# Designing an antibody Fv against a Camelimonas head-tail adaptor

How can an antibody grip a surface that mixes exposed strands, small nonpolar side chains and charges of both signs? This site on the head-tail adaptor from Camelimonas poses that problem, since covering a polar group costs it water that a binder must replace with a suitable partner. All structures and binding effects described here come from computation, not experiment.

Target sequence: MNATGVNGGGSRRRRIIIEQAVDTPDGAGGFSRVWSPQAAVWASFRLIRAAPRDMADRPALAVVWSVRLRWRDDLDGTRRLRDGARIFTILGGGDPDGRKAWLDVRVEEETA

Starting Fv: VH: EVQLVQSGPELKKPGASVKVSCKASGYTFTSNQMNWVRQAPGQGLEWMGWINTDTGKPTYADDFKGRFVFSLDTSVSTAYLQISSLKAEDTAVYYCERRNVFDNWGQGTLVTVSS VL: DIQVTQSPSSLSASVGDRVTITCITSTDIDKLLNWYQQKPGKVPKLLISGASTLQPGVPSRFSGSGSGTDFTLTISSLQPEDVATYYCLQIWDEPLTFGQGTKVEIK

This is the structural model for those sequences.
Amino acid sequence: MNATGVNGGGSRRRRIIIEQAVDTPDGAGGFSRVWSPQAAVWASFRLIRAAPRDMADRPALAVVWSVRLRWRDDLDGTRRLRDGARIFTILGGGDPDGRKAWLDVRVEEETA
Amino acid sequence: EVQLVQSGPELKKPGASVKVSCKASGYTFTSNQMNWVRQAPGQGLEWMGWINTDTGKPTYADDFKGRFVFSLDTSVSTAYLQISSLKAEDTAVYYCERRNVFDNWGQGTLVTVSS
Amino acid sequence: DIQVTQSPSSLSASVGDRVTITCITSTDIDKLLNWYQQKPGKVPKLLISGASTLQPGVPSRFSGSGSGTDFTLTISSLQPEDVATYYCLQIWDEPLTFGQGTKVEIK
């Protein structure tokens, strides 16, 4: 079990999984969606928005992170990021300096 | 239809050089990096490395540093593998494969090195 | 480098038999393992990606399972057309490493 740091917004690198949505026939004329692991990459996370923690119910606002990883051109809306059980939906991203060395991806963390 | 079409078989003598081509069609060439995989006769598959089709920067597995060179000509959507100072042990089928697509392989190029 | 140990190296089974092939990795790779089938004289064909995701057009008798370090490819009822060599590939980290292959034959 990997211990995570308590310092939100730090530049600590994590090994994360890039997954692809795959729709497969379910045998009843419809489709089911599964997420297929595609690659493992090193990334650093910086907190943008924390969810309120003191509410009795689930927070209304999602946790949003900025995720920096080595440049790649295959991240789009059909992909998501995963760190163990933690799921991150890609909201958008870009090449921060235009050099195709890095990619900054804004992600929303799904609540379990 | 996405295709990777490789150059034909080569028969070479030890010490010669060979350049294998892998021409891509049916997709934007720079959208996927290109892996190279070797299979010696009767042997398993061996990953050689890959080339970044956007920047041209190669990455080699340790056993393939030196005599093996990956290159590109993006104007014709083609990746190349060049092997210099050929040895008999370089006899193998060489495949190109679209990195992170997983099921898009060239047909393979047999390189035979013999006296 | 991540070592991948595939077993058995060969097997012979009858039509209809359940066949299992295993790959064990030297480090935890989550589910970043693919399975390939290669028939004699043909290019490798992807069967299973991400340990368990069956590829389009692959018969449902093929399945994959496992995570971490232990992975299994299962053919629930072996057919004559399944005669091939099967390879796993770890895609967790470079260098990417194949298992040494399992040759499956009909006895």

Numbering is sequential along each chain, not by an antibody scheme. Binder residues are marked HC (heavy chain) or LC (light chain), and unmarked residues belong to the target.

In the starting model, LC D30 and LC D93 form salt bridges with R82 and R15. LC W92 lies against R15, I17 and A40, and its backbone hydrogen-bonds to R15. Each trial is compared with the parent sequence, the best design up to that point.

## Trial 1: LC L32K

LC L32, in CDR-L1, rests on I17, P37 and A39. Lysine here is predicted to be severely damaging. The variant has no reliable binding pose, probably because a charged amine is poorly accommodated among these nonpolar side chains.

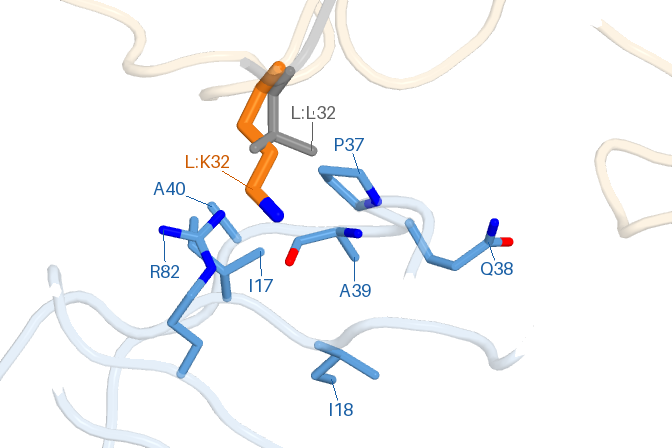
LC L32K overlaid on the parent pose near I17, P37 and A39, with the old side chain gray, the new one orange and target residues blue. In every panel, a dashed line is a polar contact in that particular model; the text counts only contacts that most of the models share.

## Trial 2: HC S31N + LC G50P

HC S31 in CDR-H1 grazes D73, while LC G50 in CDR-L2 lightly contacts S36 and P37. The pair is predicted to be strongly deleterious, and no convincing complex emerges. Replacing flexible glycine with rigid proline could distort the loop, but the two effects cannot be separated.

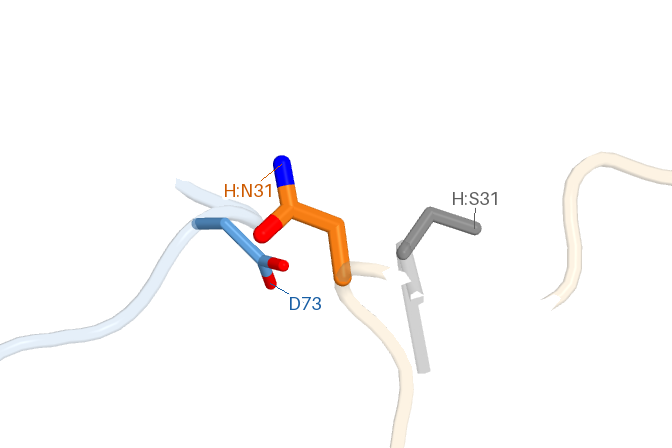
HC S31N beside D73, overlaid on the parent pose.

## Trial 3: HC F102W

HC F102, in CDR-H3, lies against Q38. Tryptophan is predicted to be neutral, and the parent sequence is kept. The new residue hydrogen-bonds to the backbone of Q38, a bond that may simply offset the phenylalanine packing it replaces.

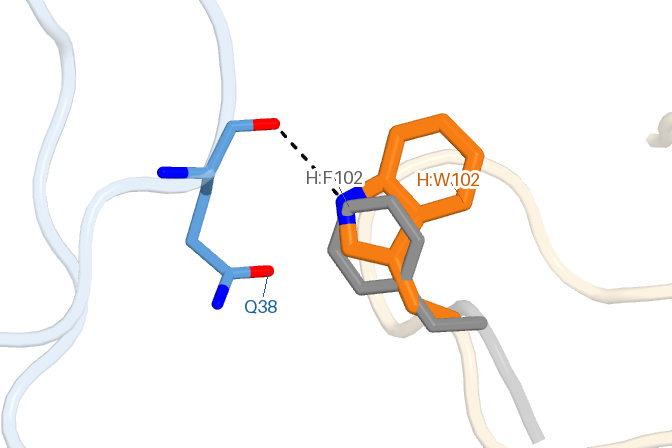
HC F102W next to Q38.

## Trial 4: LC I91W

LC I91, in CDR-L3, makes only glancing contact with Q38 and A40. The substitution is predicted to be damaging. Its pose is uncertain, but a plausible explanation is that the indole needs more room than this position offers.

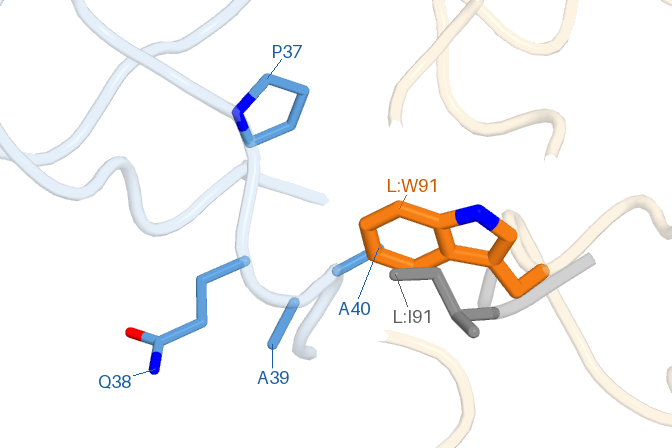
LC I91W with P37, Q38, A39 and A40.

## Trial 5: HC N100D + LC G50Q

HC N100 in CDR-H3 sits at the edge of Q38, R72 and D74, and LC G50 skims S36 and P37. Predictions mark the combination as highly damaging, with no dependable placement on the target. Aspartate might repel D74, or glutamine might crowd the strand.

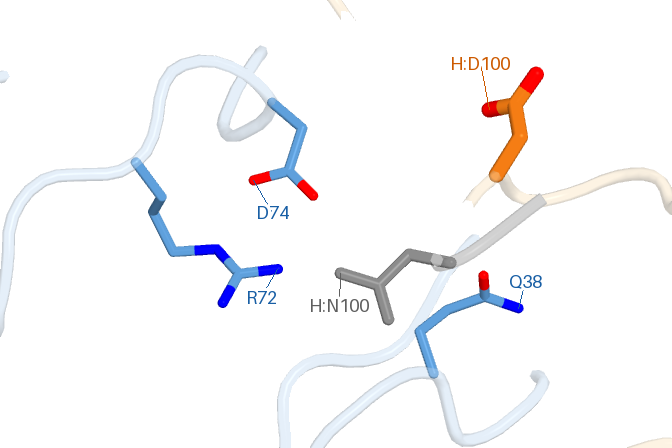
HC N100D near Q38, R72 and D74, overlaid on the parent pose.

## Trial 6: HC N100Y + LC G50D

The same positions change: HC N100, loosely touching Q38, R72 and D74, and LC G50, beside S36 and P37. This pair is also predicted to be strongly deleterious, and the binding mode is unresolved. The tyrosine's bulk could be responsible, as could placing a charged side chain where glycine has none.

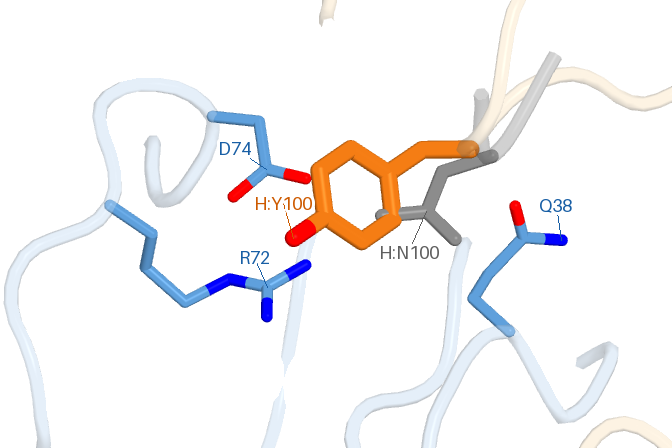
HC N100Y near Q38, R72 and D74, overlaid on the parent pose.

## Trial 7: LC T53K + LC D93L

LC T53 in CDR-L2 sits against S36, and LC D93 in CDR-L3 pairs with R15. Together the substitutions are predicted to be severely damaging. No trustworthy pose remains. Leucine cannot form the salt bridge, and both changes make the binder more positive near an arginine-bearing surface, so either may contribute.

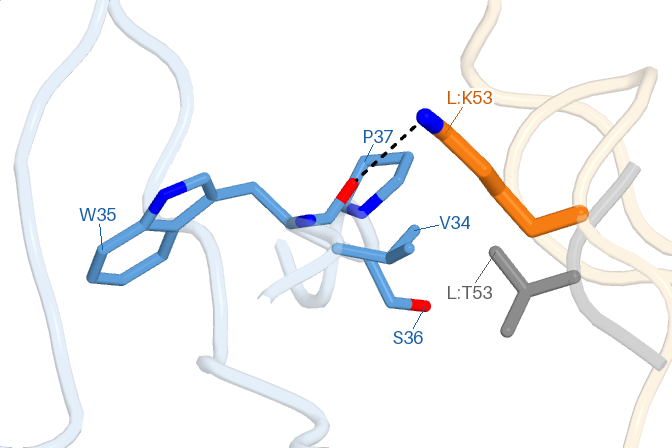
LC T53K with V34, W35, S36 and P37.

## Trial 8: HC N52E + HC V101P

Neither HC N52 in CDR-H2 nor HC V101 in CDR-H3 has a persistent target contact. The pair is predicted to be advantageous, and this variant becomes the parent sequence.

HC E52 forms a salt bridge with R70, although HC K57 now brings a like charge near that arginine. HC P101 brushes Q38 and R79, and its neighbor HC N100 gains hydrogen bonds to D74 and R79. Proline may hold CDR-H3 in a shape that suits those bonds, but the gain cannot be assigned to one substitution.

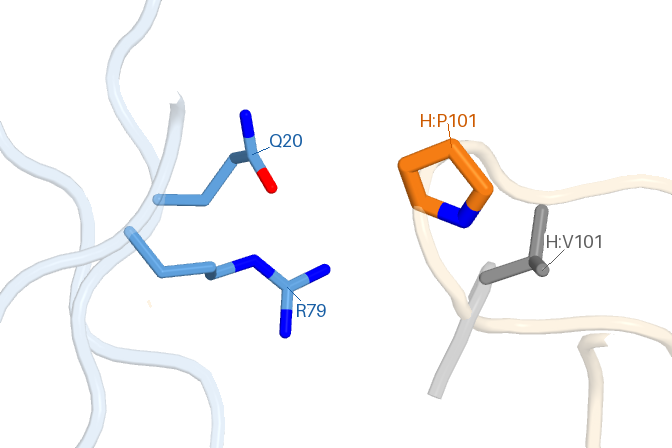
HC V101P with Q20 and R79.

## Trial 9: LC G50S

In the new parent sequence, LC G50 just reaches P37. Serine is predicted to be highly deleterious, leaving no credible pose. This single change suggests that even a small side chain will not fit, or that the loop needs a backbone shape accessible mainly to glycine. Either could also account for the losses in trials 2, 5 and 6.

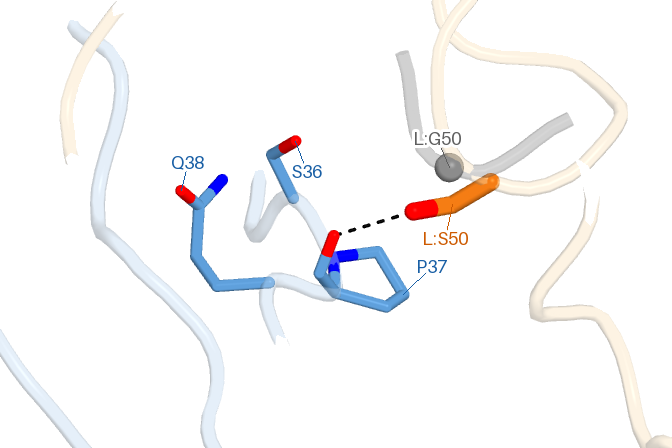
LC G50S beside S36, P37 and Q38.

## Trial 10: LC L32I + LC S49W

LC L32 contacts I17, P37, Q38 and A39, while the framework residue LC S49 hydrogen-bonds to S36. The two substitutions are predicted to be very damaging, and the model cannot place the Fv reliably. Tryptophan swaps a small hydroxyl for a large ring, and isoleucine branches closer to the backbone than leucine. Either could spoil a close fit.

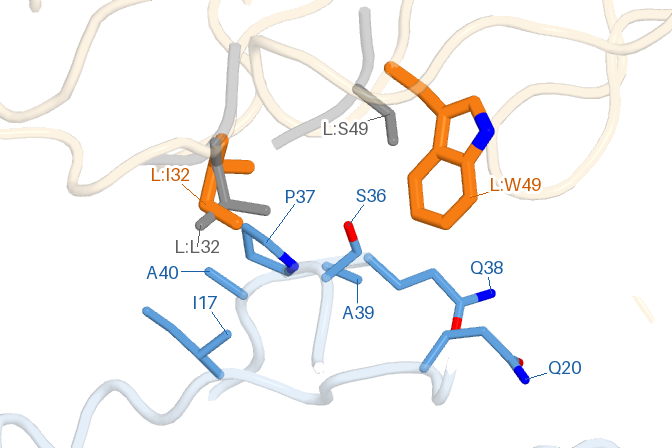
LC L32I + LC S49W with I17, S36, P37, Q38 and A39.

## Trial 11: LC G50E + LC I91S

LC G50 lightly touches P37, as LC I91 does Q38 and A40. A strongly deleterious effect is predicted, without a settled pose. Losing the glycine may be explanation enough, so this says little about serine at LC 91.

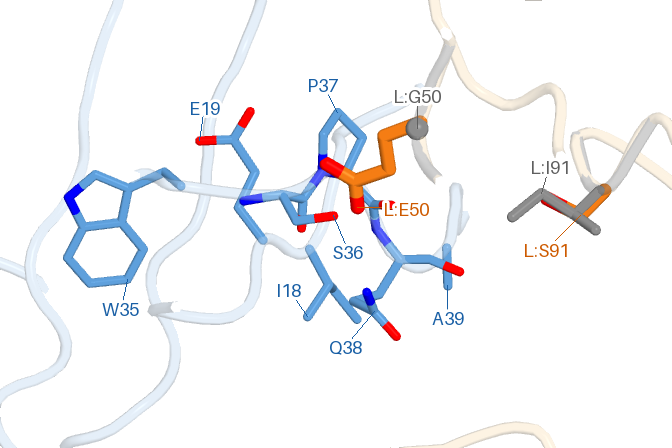
LC G50E + LC I91S near S36, P37 and Q38, overlaid on the parent pose.

## Trial 12: HC T30I + LC G50K

HC T30 in CDR-H1 grazes D73, and LC G50 borders P37. The variant is predicted to be severely damaging and has no well-defined complex. With positive, negative and uncharged replacements at LC 50 all faring badly, space or backbone shape seems a likelier cause than charge. The effect of HC T30I is unknown.

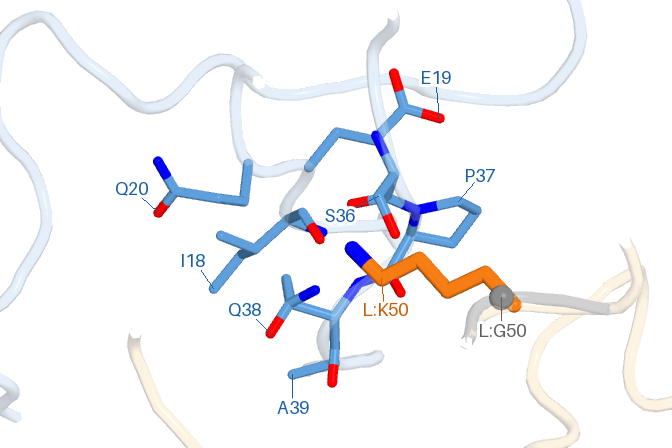
LC G50K near S36, P37 and Q38, overlaid on the parent pose.

## Trial 13: HC S31R + LC G50F

HC S31 has marginal contact with D73, as does LC G50 with P37. Once more the pair is predicted to be highly deleterious, with no reliable pose. Arginine could in principle pair with D73, but any benefit may be masked by the loss of glycine.

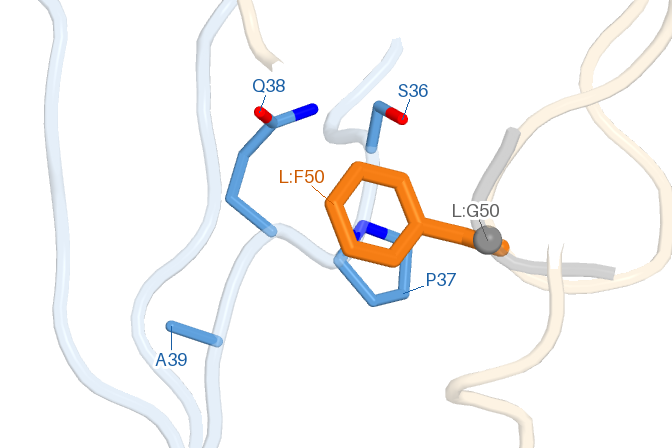
LC G50F near S36, P37, Q38 and A39, overlaid on the parent pose.

## Trial 14: LC T53V + LC E94T

LC T53 rests on S36, while LC E94 in CDR-L3 makes no lasting target contact. This combination is predicted to be beneficial, and both substitutions enter the parent sequence.

LC V53 keeps the S36 contact and adds V34, while LC T94 stays clear of the target. HC R99 and HC P101 gain backbone hydrogen bonds to Q38. Exchanging threonine's hydroxyl for a methyl plausibly suits nonpolar V34, though removing the charge at LC 94 may also matter.

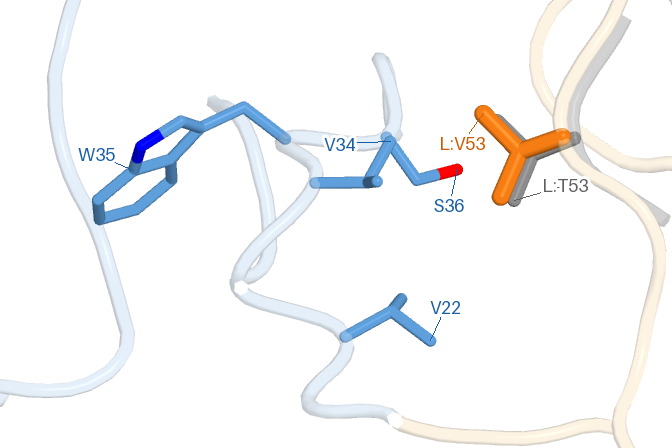
LC T53V with V22, V34, W35 and S36.

## Trial 15: LC Q55L

LC Q55, in CDR-L2, has no stable contact with the target. Leucine is predicted to be advantageous and is carried forward. It makes no stable contact either, but LC V53 now also reaches V22, while HC R99 loses its backbone hydrogen bond to Q38. The contacts do not clearly explain the gain, which may come from a small repositioning of CDR-L2.

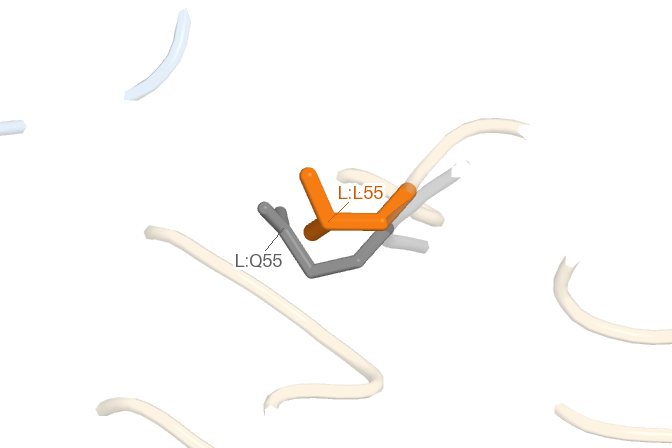
LC Q55L, with no target residue close enough to be drawn.

## Trial 16: LC L32F + LC V53Y

LC L32 lies along P37, Q38, A39 and A40, and LC V53 covers V22, V34 and S36. The pair is predicted to be strongly damaging, so the parent sequence stands. No convincing pose is found. Aromatic rings may be too large for these close contacts, though neither substitution is tested alone.

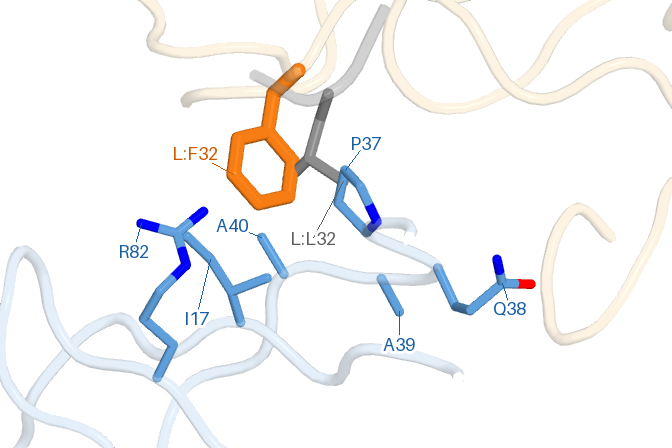
LC L32F with I17, P37, Q38, A39 and A40.

## The final design

The best design is that of trial 15, carrying HC N52E + HC V101P + LC T53V + LC E94T + LC Q55L. It is predicted to be much better than the start, with moderate confidence in the modelled interface.

Final Fv: VH: EVQLVQSGPELKKPGASVKVSCKASGYTFTSNQMNWVRQAPGQGLEWMGWIETDTGKPTYADDFKGRFVFSLDTSVSTAYLQISSLKAEDTAVYYCERRNPFDNWGQGTLVTVSS VL: DIQVTQSPSSLSASVGDRVTITCITSTDIDKLLNWYQQKPGKVPKLLISGASVLLPGVPSRFSGSGSGTDFTLTISSLQPEDVATYYCLQIWDTPLTFGQGTKVEIK

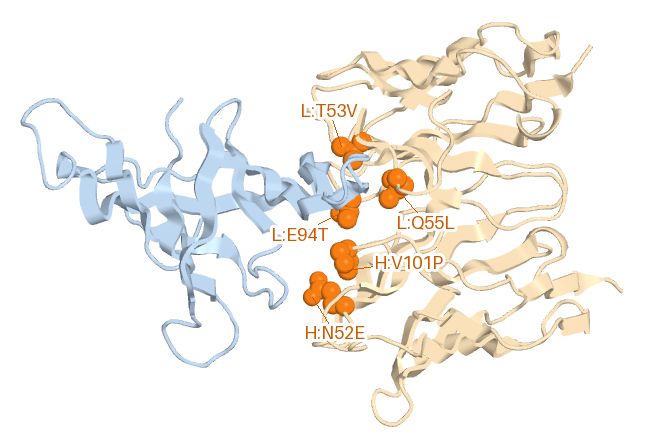
The final complex, with the target pale blue, the binder pale orange and side chains that differ from the start as orange spheres.

## What the target wants from a binder

The predictions favor a close fit to the strands, made mostly by the light chain. Compact aliphatic side chains suit LC L32 over P37 to A40, LC V53 over V22, V34 and S36, and LC I91 against Q38. LC W92 covers R15, I17 and A40, and LC P56 meets V22. Leucine is favored over glutamine at LC 55, apparently indirectly.

Polar partners complete the modelled interface. The acidic LC D30 and LC D93 pair with R82 and R15, and the LC S49 hydroxyl bonds to S36 and Q38. The HC N100 amide bonds to D74 and R79, while HC P101 rests on Q20. The salt bridge from HC E52 to R70 is not among the final model's main contacts, so its importance is uncertain.

The predictions most consistently favor keeping glycine at LC 50, despite its sparse contacts. They also argue against lysine at LC 32 and tryptophan at LC 91, and show no gain from tryptophan at HC 102. On the weaker evidence of paired substitutions, they discourage large side chains at LC 32, LC 49 and LC 53, and removing the acid at LC 93.